# Reading a nanobody interface, mutant by mutant

The target is a cullin neddylation domain-containing protein from Peronosporaceae, possibly just one domain of it: MLTNCSPKVVKVATREVEEDRKMALQASIVRVLKTRRDILEPQLMIEVAEMLVSQFVPTATAIKQNVEILIQKEYLRRHESDPTRFLYAA

The starting binder is a 118-residue nanobody: QVQLVESGGGLVQAGGSLRLSCVVSGSVSSINGKGWYRQAPGKQRELVAAIKSTGSLNYVDSVKGRFTISKDNAKKTVYLQMNSLKPEDTADYFCNLLVLLGDLVRVWGQGTQVTVSS

Here is the predicted structure of the unmutated complex.
């Protein structure tokens, strides 16, 4: 019965799914960048989704958030004159 | 609104050939993935062939060497040439696009039936 499941327990199960998806997104983004070295954001989004087709369909927002995380970790960087263009940095 | 219309299915003898067509209508970004999927009665829908957004081609092993996916951008059409057809190829065949429409989405056609008689 769902009525016995506290909001905290439901949030923990949802968080575990979200962490798994976050890890898959980051791995896919890095793999695309390692292969391409240089890519525009729309192409990156489509290629990441093409890699994840058997797992889930990512949102554009989730991809953008994980790109920012990976920039902070120095796996990729933005092109100096085009902020929608990413370069492999590791 | 993006719409996909498949055609070219039908009844064919084993060893025969068919060419499926998928006409894309509506506004869609130039960057997209294209594919053909199939679903036999009582089975899960499976990928048959894809043209990735990069231009790379992918085929399920059971159709390699027999099926060819191609496109004609001027006609906004995706093709699946199916040669050396087997009874195991009997299924509904569906065209698919992976596109950015504000968000990432998959768009499906209504399907076209292929029946291969032994």
């Amino acid at each position: 019965m769902l009525t016995n499941c506290s909001p905290k327990v439901v949030k923990v199960a949802t968080r575990e799914v979200e962490e798994d998806r976050k890890m898959a997104l980051q791995a896919s983004i890095v793999r695309v960048l390692k292969t391409r070295r240089d890519i525009l954001e729309p192409q990156l989004m489509i290629e990441v989704a093409e890699m994840l087709v058997s797992q889930f369909v990512p949102t554009a927002t989730a991809i953008k958030q994980n790109v920012e995380i990976l920039i902070q970790k120095e796996y990729l960087r933005r092109h100096e004159s085009d902020p929608t263009r990413f370069l492999y940095a590791a | 609104q993006v719409q996909l219309v498949e055609s070219g299915g039908g009844l064919v003898q084993a060893g025969g050939s068919l060419r499926l067509s998928c006409v894309v209508s509506g506004s869609v970004s130039s960057i997209n993935g294209k594919g053909w999927y199939r679903q036999a009665p009582g089975k899960q829908r499976e990928l048959v062939a894809a043209i990735k957004s990069t231009g790379s081609l992918n085929y399920v092993d059971s159709v390699k060497g027999r099926f060819t996916i191609s496109k004609d951008n001027a006609k906004k059409t995706v093709y699946l040439q199916m040669n050396s057809l087997k009874p195991e190829d009997t299924a509904d065949y569906f065209c698919n696009l992976l596109v950015l429409l504000g968000d990432l989405v998959r768009v499906w056609g209504q399907g076209t039936q292929v029946t291969v008689s032994s």

Residues are numbered sequentially along each chain, without an antibody numbering scheme. The site is largely helical: target P42, M45, I46, A49 and V53 offer nonpolar surface, bordered by polar Q43, acidic E47 and E50, basic R36, and a loop from V57 to A60's helix.

All structures and outcomes here are computed, and none is measured. Each mutant is compared with the parent, the best design so far.

## I to L at position 31, R to S at position 106

Binder I31, in CDR1, rests on target Q43 and I46, while R106, in CDR3, grazes target V53. What do an isomer and a smaller side chain do?

Result: Predicted binding is improved, and this becomes the parent. L31 additionally reaches target P42, and S106 meets target V57. Binder Y37 gains target V53 as K52 loosens from target E50. Closer nonpolar packing may explain the gain, though neither mutation is isolated.

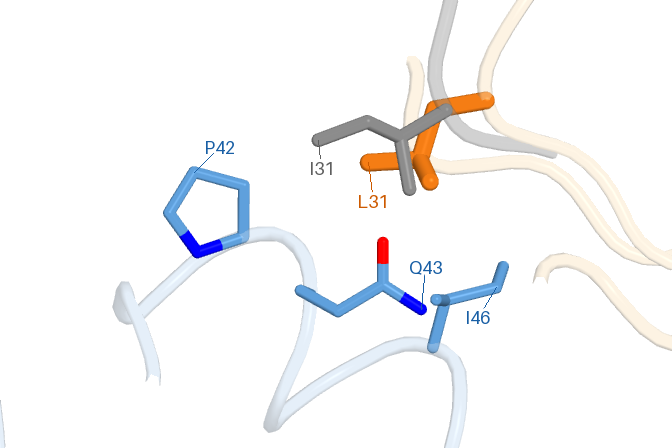
I to L at position 31 beside target P42, Q43 and I46, with the old side chain gray, the new orange and the target's residues blue. Here and below, any dashes link polar atoms that lie close in one sampled model; the text goes by what most predictions agree on, which may be fewer bonds.

## K to V at position 34, K to R at position 52, S to H at position 106

Binder K34 has no stable contact, K52 brushes target E50, and S106 lies against target V57. Can such peripheral positions matter?

Result: The predicted loss is large. No reliable binding arrangement emerges, so contacts cannot identify the cause.

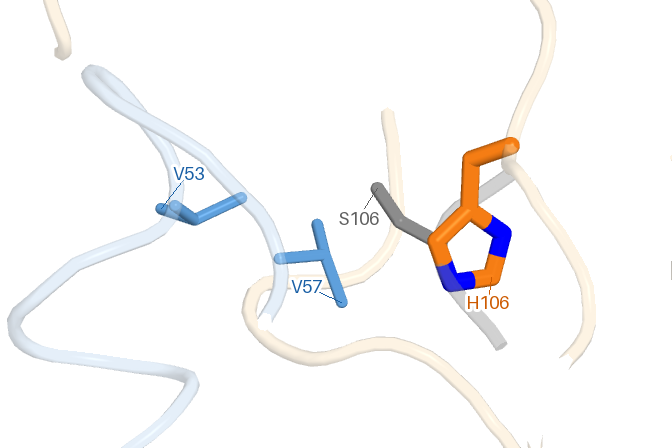
S to H at position 106, overlaid on the parent's pose near target V53 and V57.

## L to I at position 98, S to D at position 106

Binder L98, in CDR3, sits against target I46, A49 and E50, and S106 against target V57. How do earlier branching and an added charge fare?

Result: The mutant comes out far behind in the prediction, with its placement uncertain. Isoleucine may fit poorly, or aspartate may be costly beside a nonpolar valine.

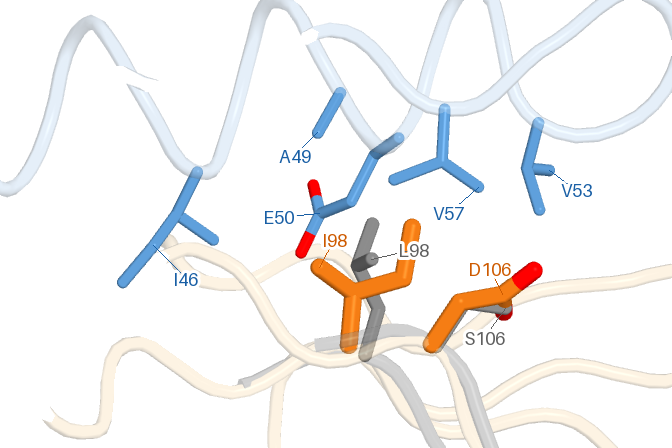
L to I at position 98 and S to D at position 106, with target I46, A49, E50 and V57.

## K to Y at position 52, T to N at position 54

In CDR2, binder K52 skims target E50, and T54 skims target R36, Q43 and E47. Are light contacts freely replaceable?

Result: This pair is expected to hurt badly, and no dependable pose appears. Losing a positive charge near the target's glutamates might contribute.

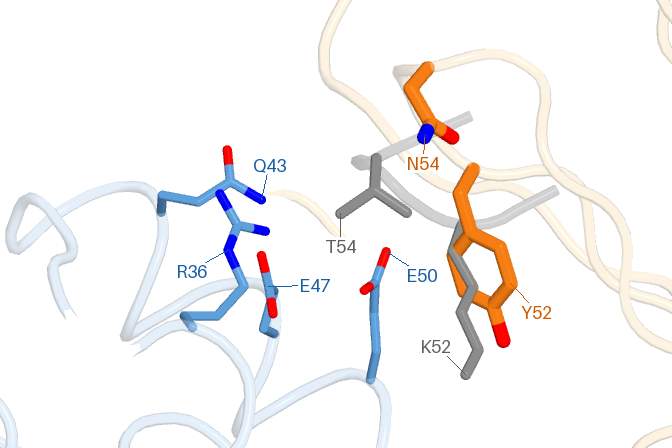
K to Y at position 52 and T to N at position 54, overlaid on the parent's pose near target Q43, E47 and E50.

## S to Y at position 53, N to Y at position 96, L to R at position 98

Binder S53 hydrogen-bonds to target Q43 and E50 and touches I46. Binder N96 grazes target V53, and L98 covers target I46, A49 and E50. Is there room for three larger residues?

Result: Predicted binding is sharply reduced, with no settled pose. Tyrosine probably cannot reproduce serine's short-range hydrogen bonds, and arginine brings charge onto partly nonpolar surface.

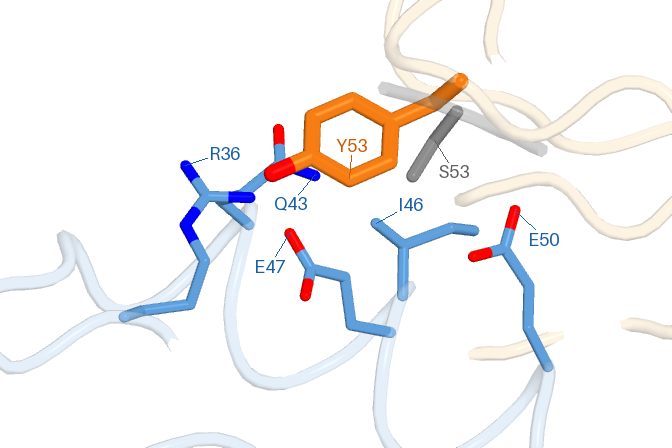
S to Y at position 53, overlaid on the parent's pose near target Q43, I46 and E50.

## L to I at position 31, S to R at positions 53 and 106, V to L at position 99

Binder L31 contacts target P42, Q43 and I46; S53 bonds to target Q43 and E50; V99 brushes target I46; S106 meets target V57. What follows from two reversions and two new residues?

Result: The combination is computed to be highly unfavorable, leaving the docking unresolved. The start accommodates I31 and R106, so suspicion falls on positions 53 and 99.

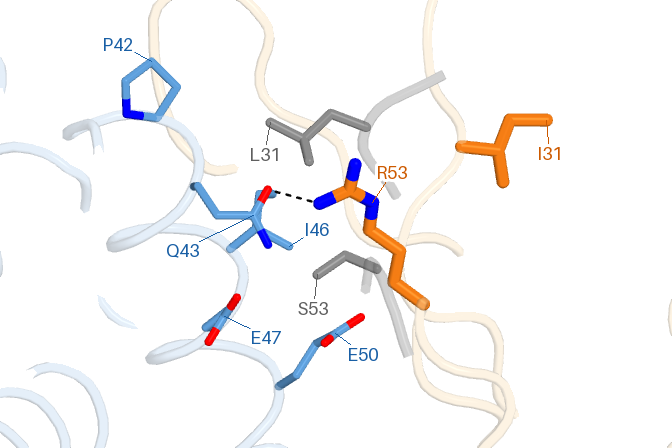
S to R at position 53 and L to I at position 31, with target P42, Q43, I46 and E50.

## G to Y at position 33, K to F at position 52, V to A at position 105

Binder G33 lightly touches target I46 and E50, K52 skims that same glutamate, and V105 has no lasting contact. What do two aromatic rings bring?

Result: They come with a large predicted loss. Both rings lie against target E50, and A105 stays clear. Binder L31 loses target P42 and I46, and Y37 loses target V53, suggesting that the added bulk displaces useful packing.

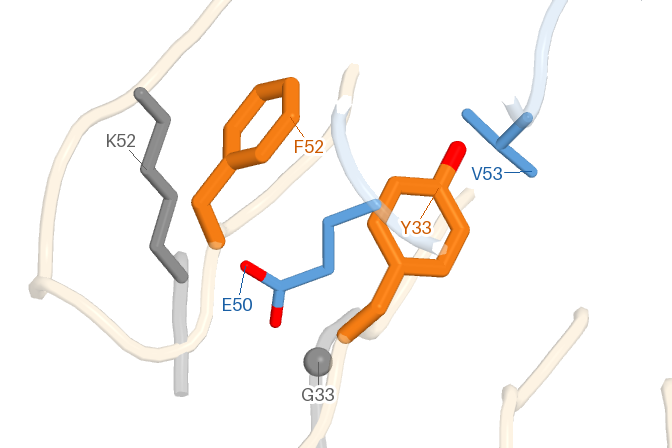
G to Y at position 33 and K to F at position 52, with target E50 and V53.

## K to M at position 34, S to G at position 106

Binder K34 makes no consistent contact, and S106 touches target V57. Does removing a charge and a small side chain register?

Result: The prediction puts this mutant far behind, without a trustworthy pose. K34 may support the binder's loops, or glycine may loosen CDR3; the contacts do not say.

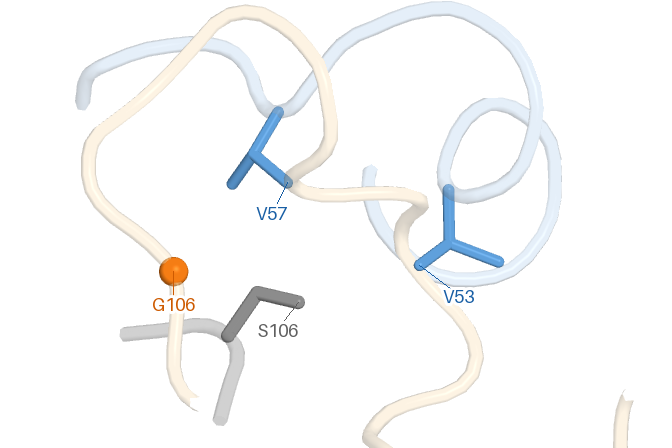
S to G at position 106, overlaid on the parent's pose near target V53 and V57.

## G to N at position 33, S to T at position 106

Binder G33 is just within reach of target I46 and E50, and S106 adjoins target V57. What about modest polar additions?

Result: Predicted binding is essentially unchanged, so the parent stays. N33 hydrogen-bonds to target E50 and T106 keeps target V57. However, binder L31 loses target I46 and Y37 loses target V53, perhaps cancelling the benefit.

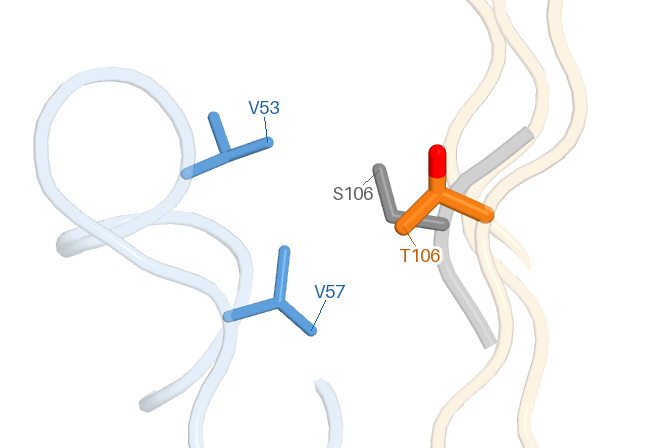
S to T at position 106, with target V53 and V57.

## T to H at position 54, L to R at position 98, S to I at position 106

Binder T54 grazes target R36, Q43 and E47; L98 presses on target I46, A49 and E50; S106 meets target V57. Could arginine exploit the nearby glutamate?

Result: Predicted binding is greatly reduced, and the binder finds no convincing position. As before, charge at position 98 is a plausible but unisolated cause.

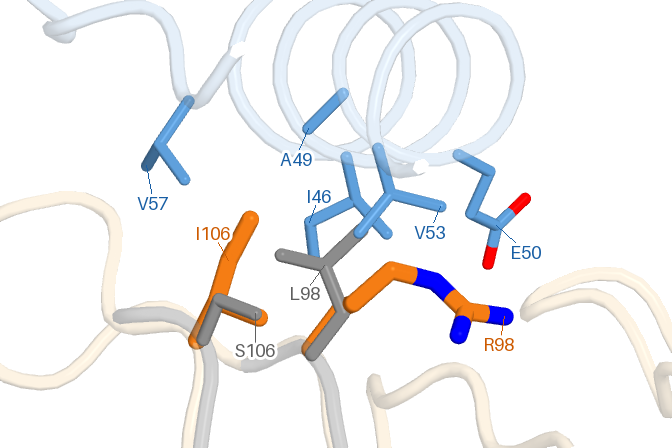
L to R at position 98 and S to I at position 106, with target I46, A49, E50 and V57.

## S to D at position 30, G to R at position 33, G to D at position 102

Binder S30 and G102 lack stable contacts, while G33 brushes target I46 and E50. How do three new charges fare?

Result: This is a predicted gain, and the new parent. R33 lies against target E50, neither aspartate makes steady contact, and binder Y37 loses target V53. A flexible positive side chain plausibly suits the glutamate, although no salt bridge is seen and the aspartates could act indirectly.

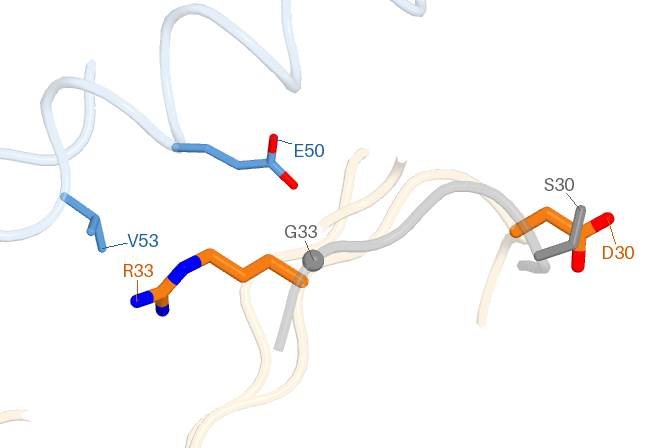
G to R at position 33 and S to D at position 30, with target E50 and V53.

## S to G at position 53, L to V at position 98, D to R at position 103

Binder S53 bonds to target Q43 and E50, L98 spans target I46, A49, E50 and V53, and D103 hydrogen-bonds to target A60's backbone. What happens with two trims and a charge reversal?

Result: The set is expected to hurt severely, and no clear pose remains. It removes a hydroxyl, nonpolar bulk and a hydrogen-bond acceptor, any of which could matter.

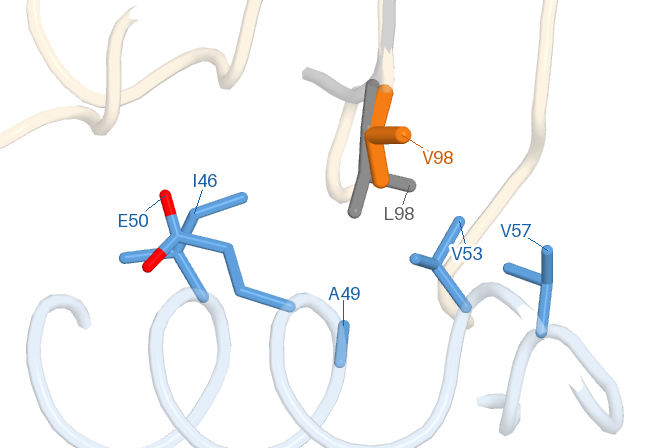
L to V at position 98, overlaid on the parent's pose near target I46, A49, E50 and V53.

## V to I at position 28, T to R at position 54, N to E at position 58, L to I at position 104

Binder V28 and N58 have no regular partners, T54 skims target R36, Q43 and E47, and L104 rests on target I46, A49 and P58. Can arginine sit between opposite charges?

Result: The mutant comes out ahead in the prediction and becomes the parent. R54 contacts all three neighbors and forms a salt bridge with target E47, which may outweigh repulsion from target R36. I104 trades target I46 for V57, while binder I28 and E58 remain uninvolved. The four share the credit.

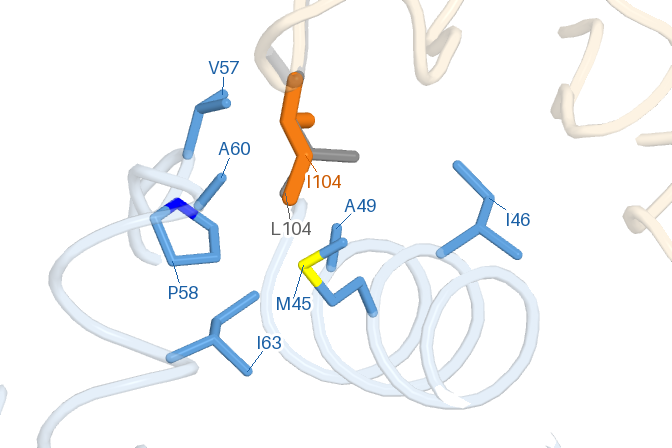
L to I at position 104, with target I46, A49, V57 and P58.

## S to L at position 53, R to Q at position 54, L to W at position 98, D to V at position 102

Binder S53 bonds to target Q43 and E50, R54 pairs with target E47, L98 reaches from target I46 to V57, and D102 grazes target A60. Can nonpolar bulk replace polar contacts?

Result: A large predicted loss follows, with no reliable pose. The serine hydroxyl and salt bridge are forfeited, and tryptophan may crowd the helix.

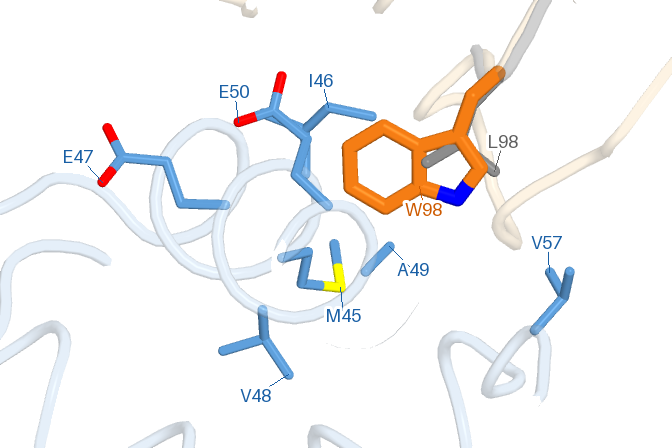
L to W at position 98, overlaid on the parent's pose near target I46, A49, E50 and V57.

## D to W at position 103, I to M at position 104

Binder D103 bonds to target A60's backbone, and I104 nestles against target A49, V57 and P58. Does this end of the site welcome longer nonpolar residues?

Result: The pair is computed to be strongly unfavorable, and placement is uncertain. Tryptophan cannot accept a hydrogen bond as aspartate does, and methionine may fit less snugly.

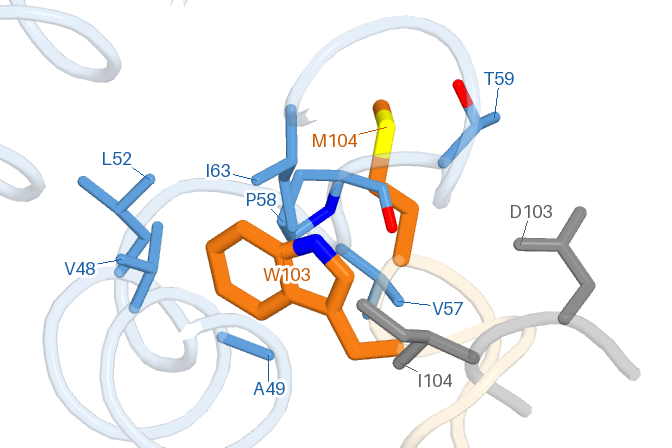
I to M at position 104 and D to W at position 103, overlaid on the parent's pose near target A49, V57, P58 and T59.

## L to D at position 31, S to L at position 53, R to N at position 54

Binder L31 covers target P42, Q43 and I46, S53 bonds to target Q43 and E50, and R54 pairs with target E47. What if polar and nonpolar roles are shuffled?

Result: Predicted binding is reduced. D31 barely reaches the target and N54 disengages. L53 keeps a backbone hydrogen bond to target E50 and touches I46 and E47, but serine's side-chain bonds are gone. Binder L98 also loses target I46. New contacts, binder K52 with target E50 and I104 with target M45, apparently cannot compensate.

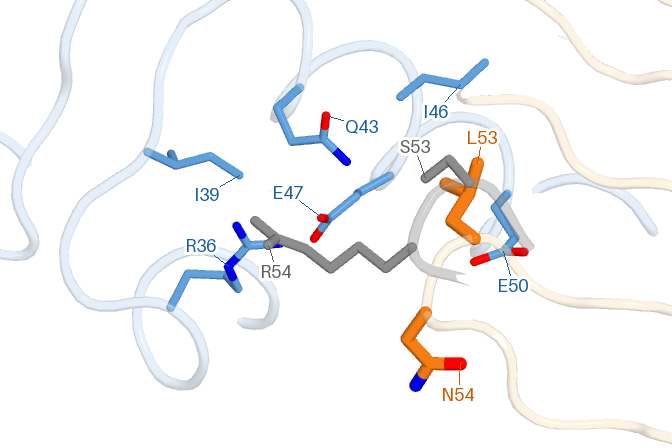
S to L at position 53 and R to N at position 54, with target R36, Q43, E47 and E50.

## What does this target want?

The best design carries I28, D30, L31, R33, R54, E58, D102, I104 and S106, and comes out far ahead of the start in the prediction, with a confidently modelled interface: QVQLVESGGGLVQAGGSLRLSCVVSGSISDLNRKGWYRQAPGKQRELVAAIKSRGSLEYVDSVKGRFTISKDNAKKTVYLQMNSLKPEDTADYFCNLLVLLDDIVSVWGQGTQVTVSS

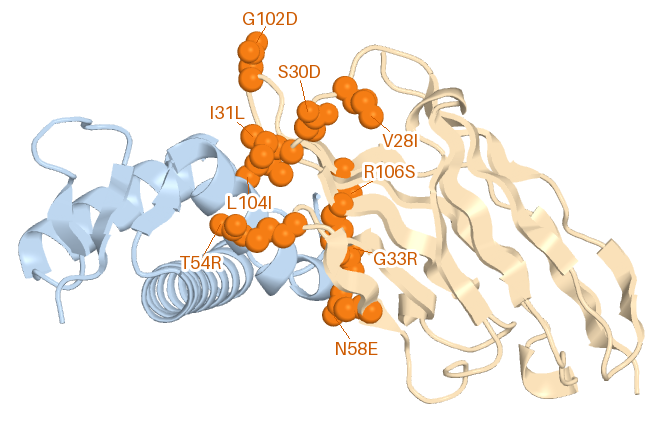
The final complex, target pale blue and binder pale orange, with side chains that differ from the start as orange spheres.

The predictions favor medium-sized aliphatic side chains over the nonpolar surface: binder L31 on target P42 and I46, L98 across target I46, A49, V53 and V57, L100 on target P42 and M45, and I104 on target A49, V57 and P58.

Along the polar edge, they favor a small hydroxyl at binder position 53 for target Q43 and E50, arginines at 33 and 54 facing target E50 and E47, and an acceptor at 103 for target A60's backbone.

They disfavor replacing binder S53, L98 or D103, putting an acid at 31, and crowding target E50 with aromatic rings. Because mutations always arrive in groups, each of these preferences remains an inference.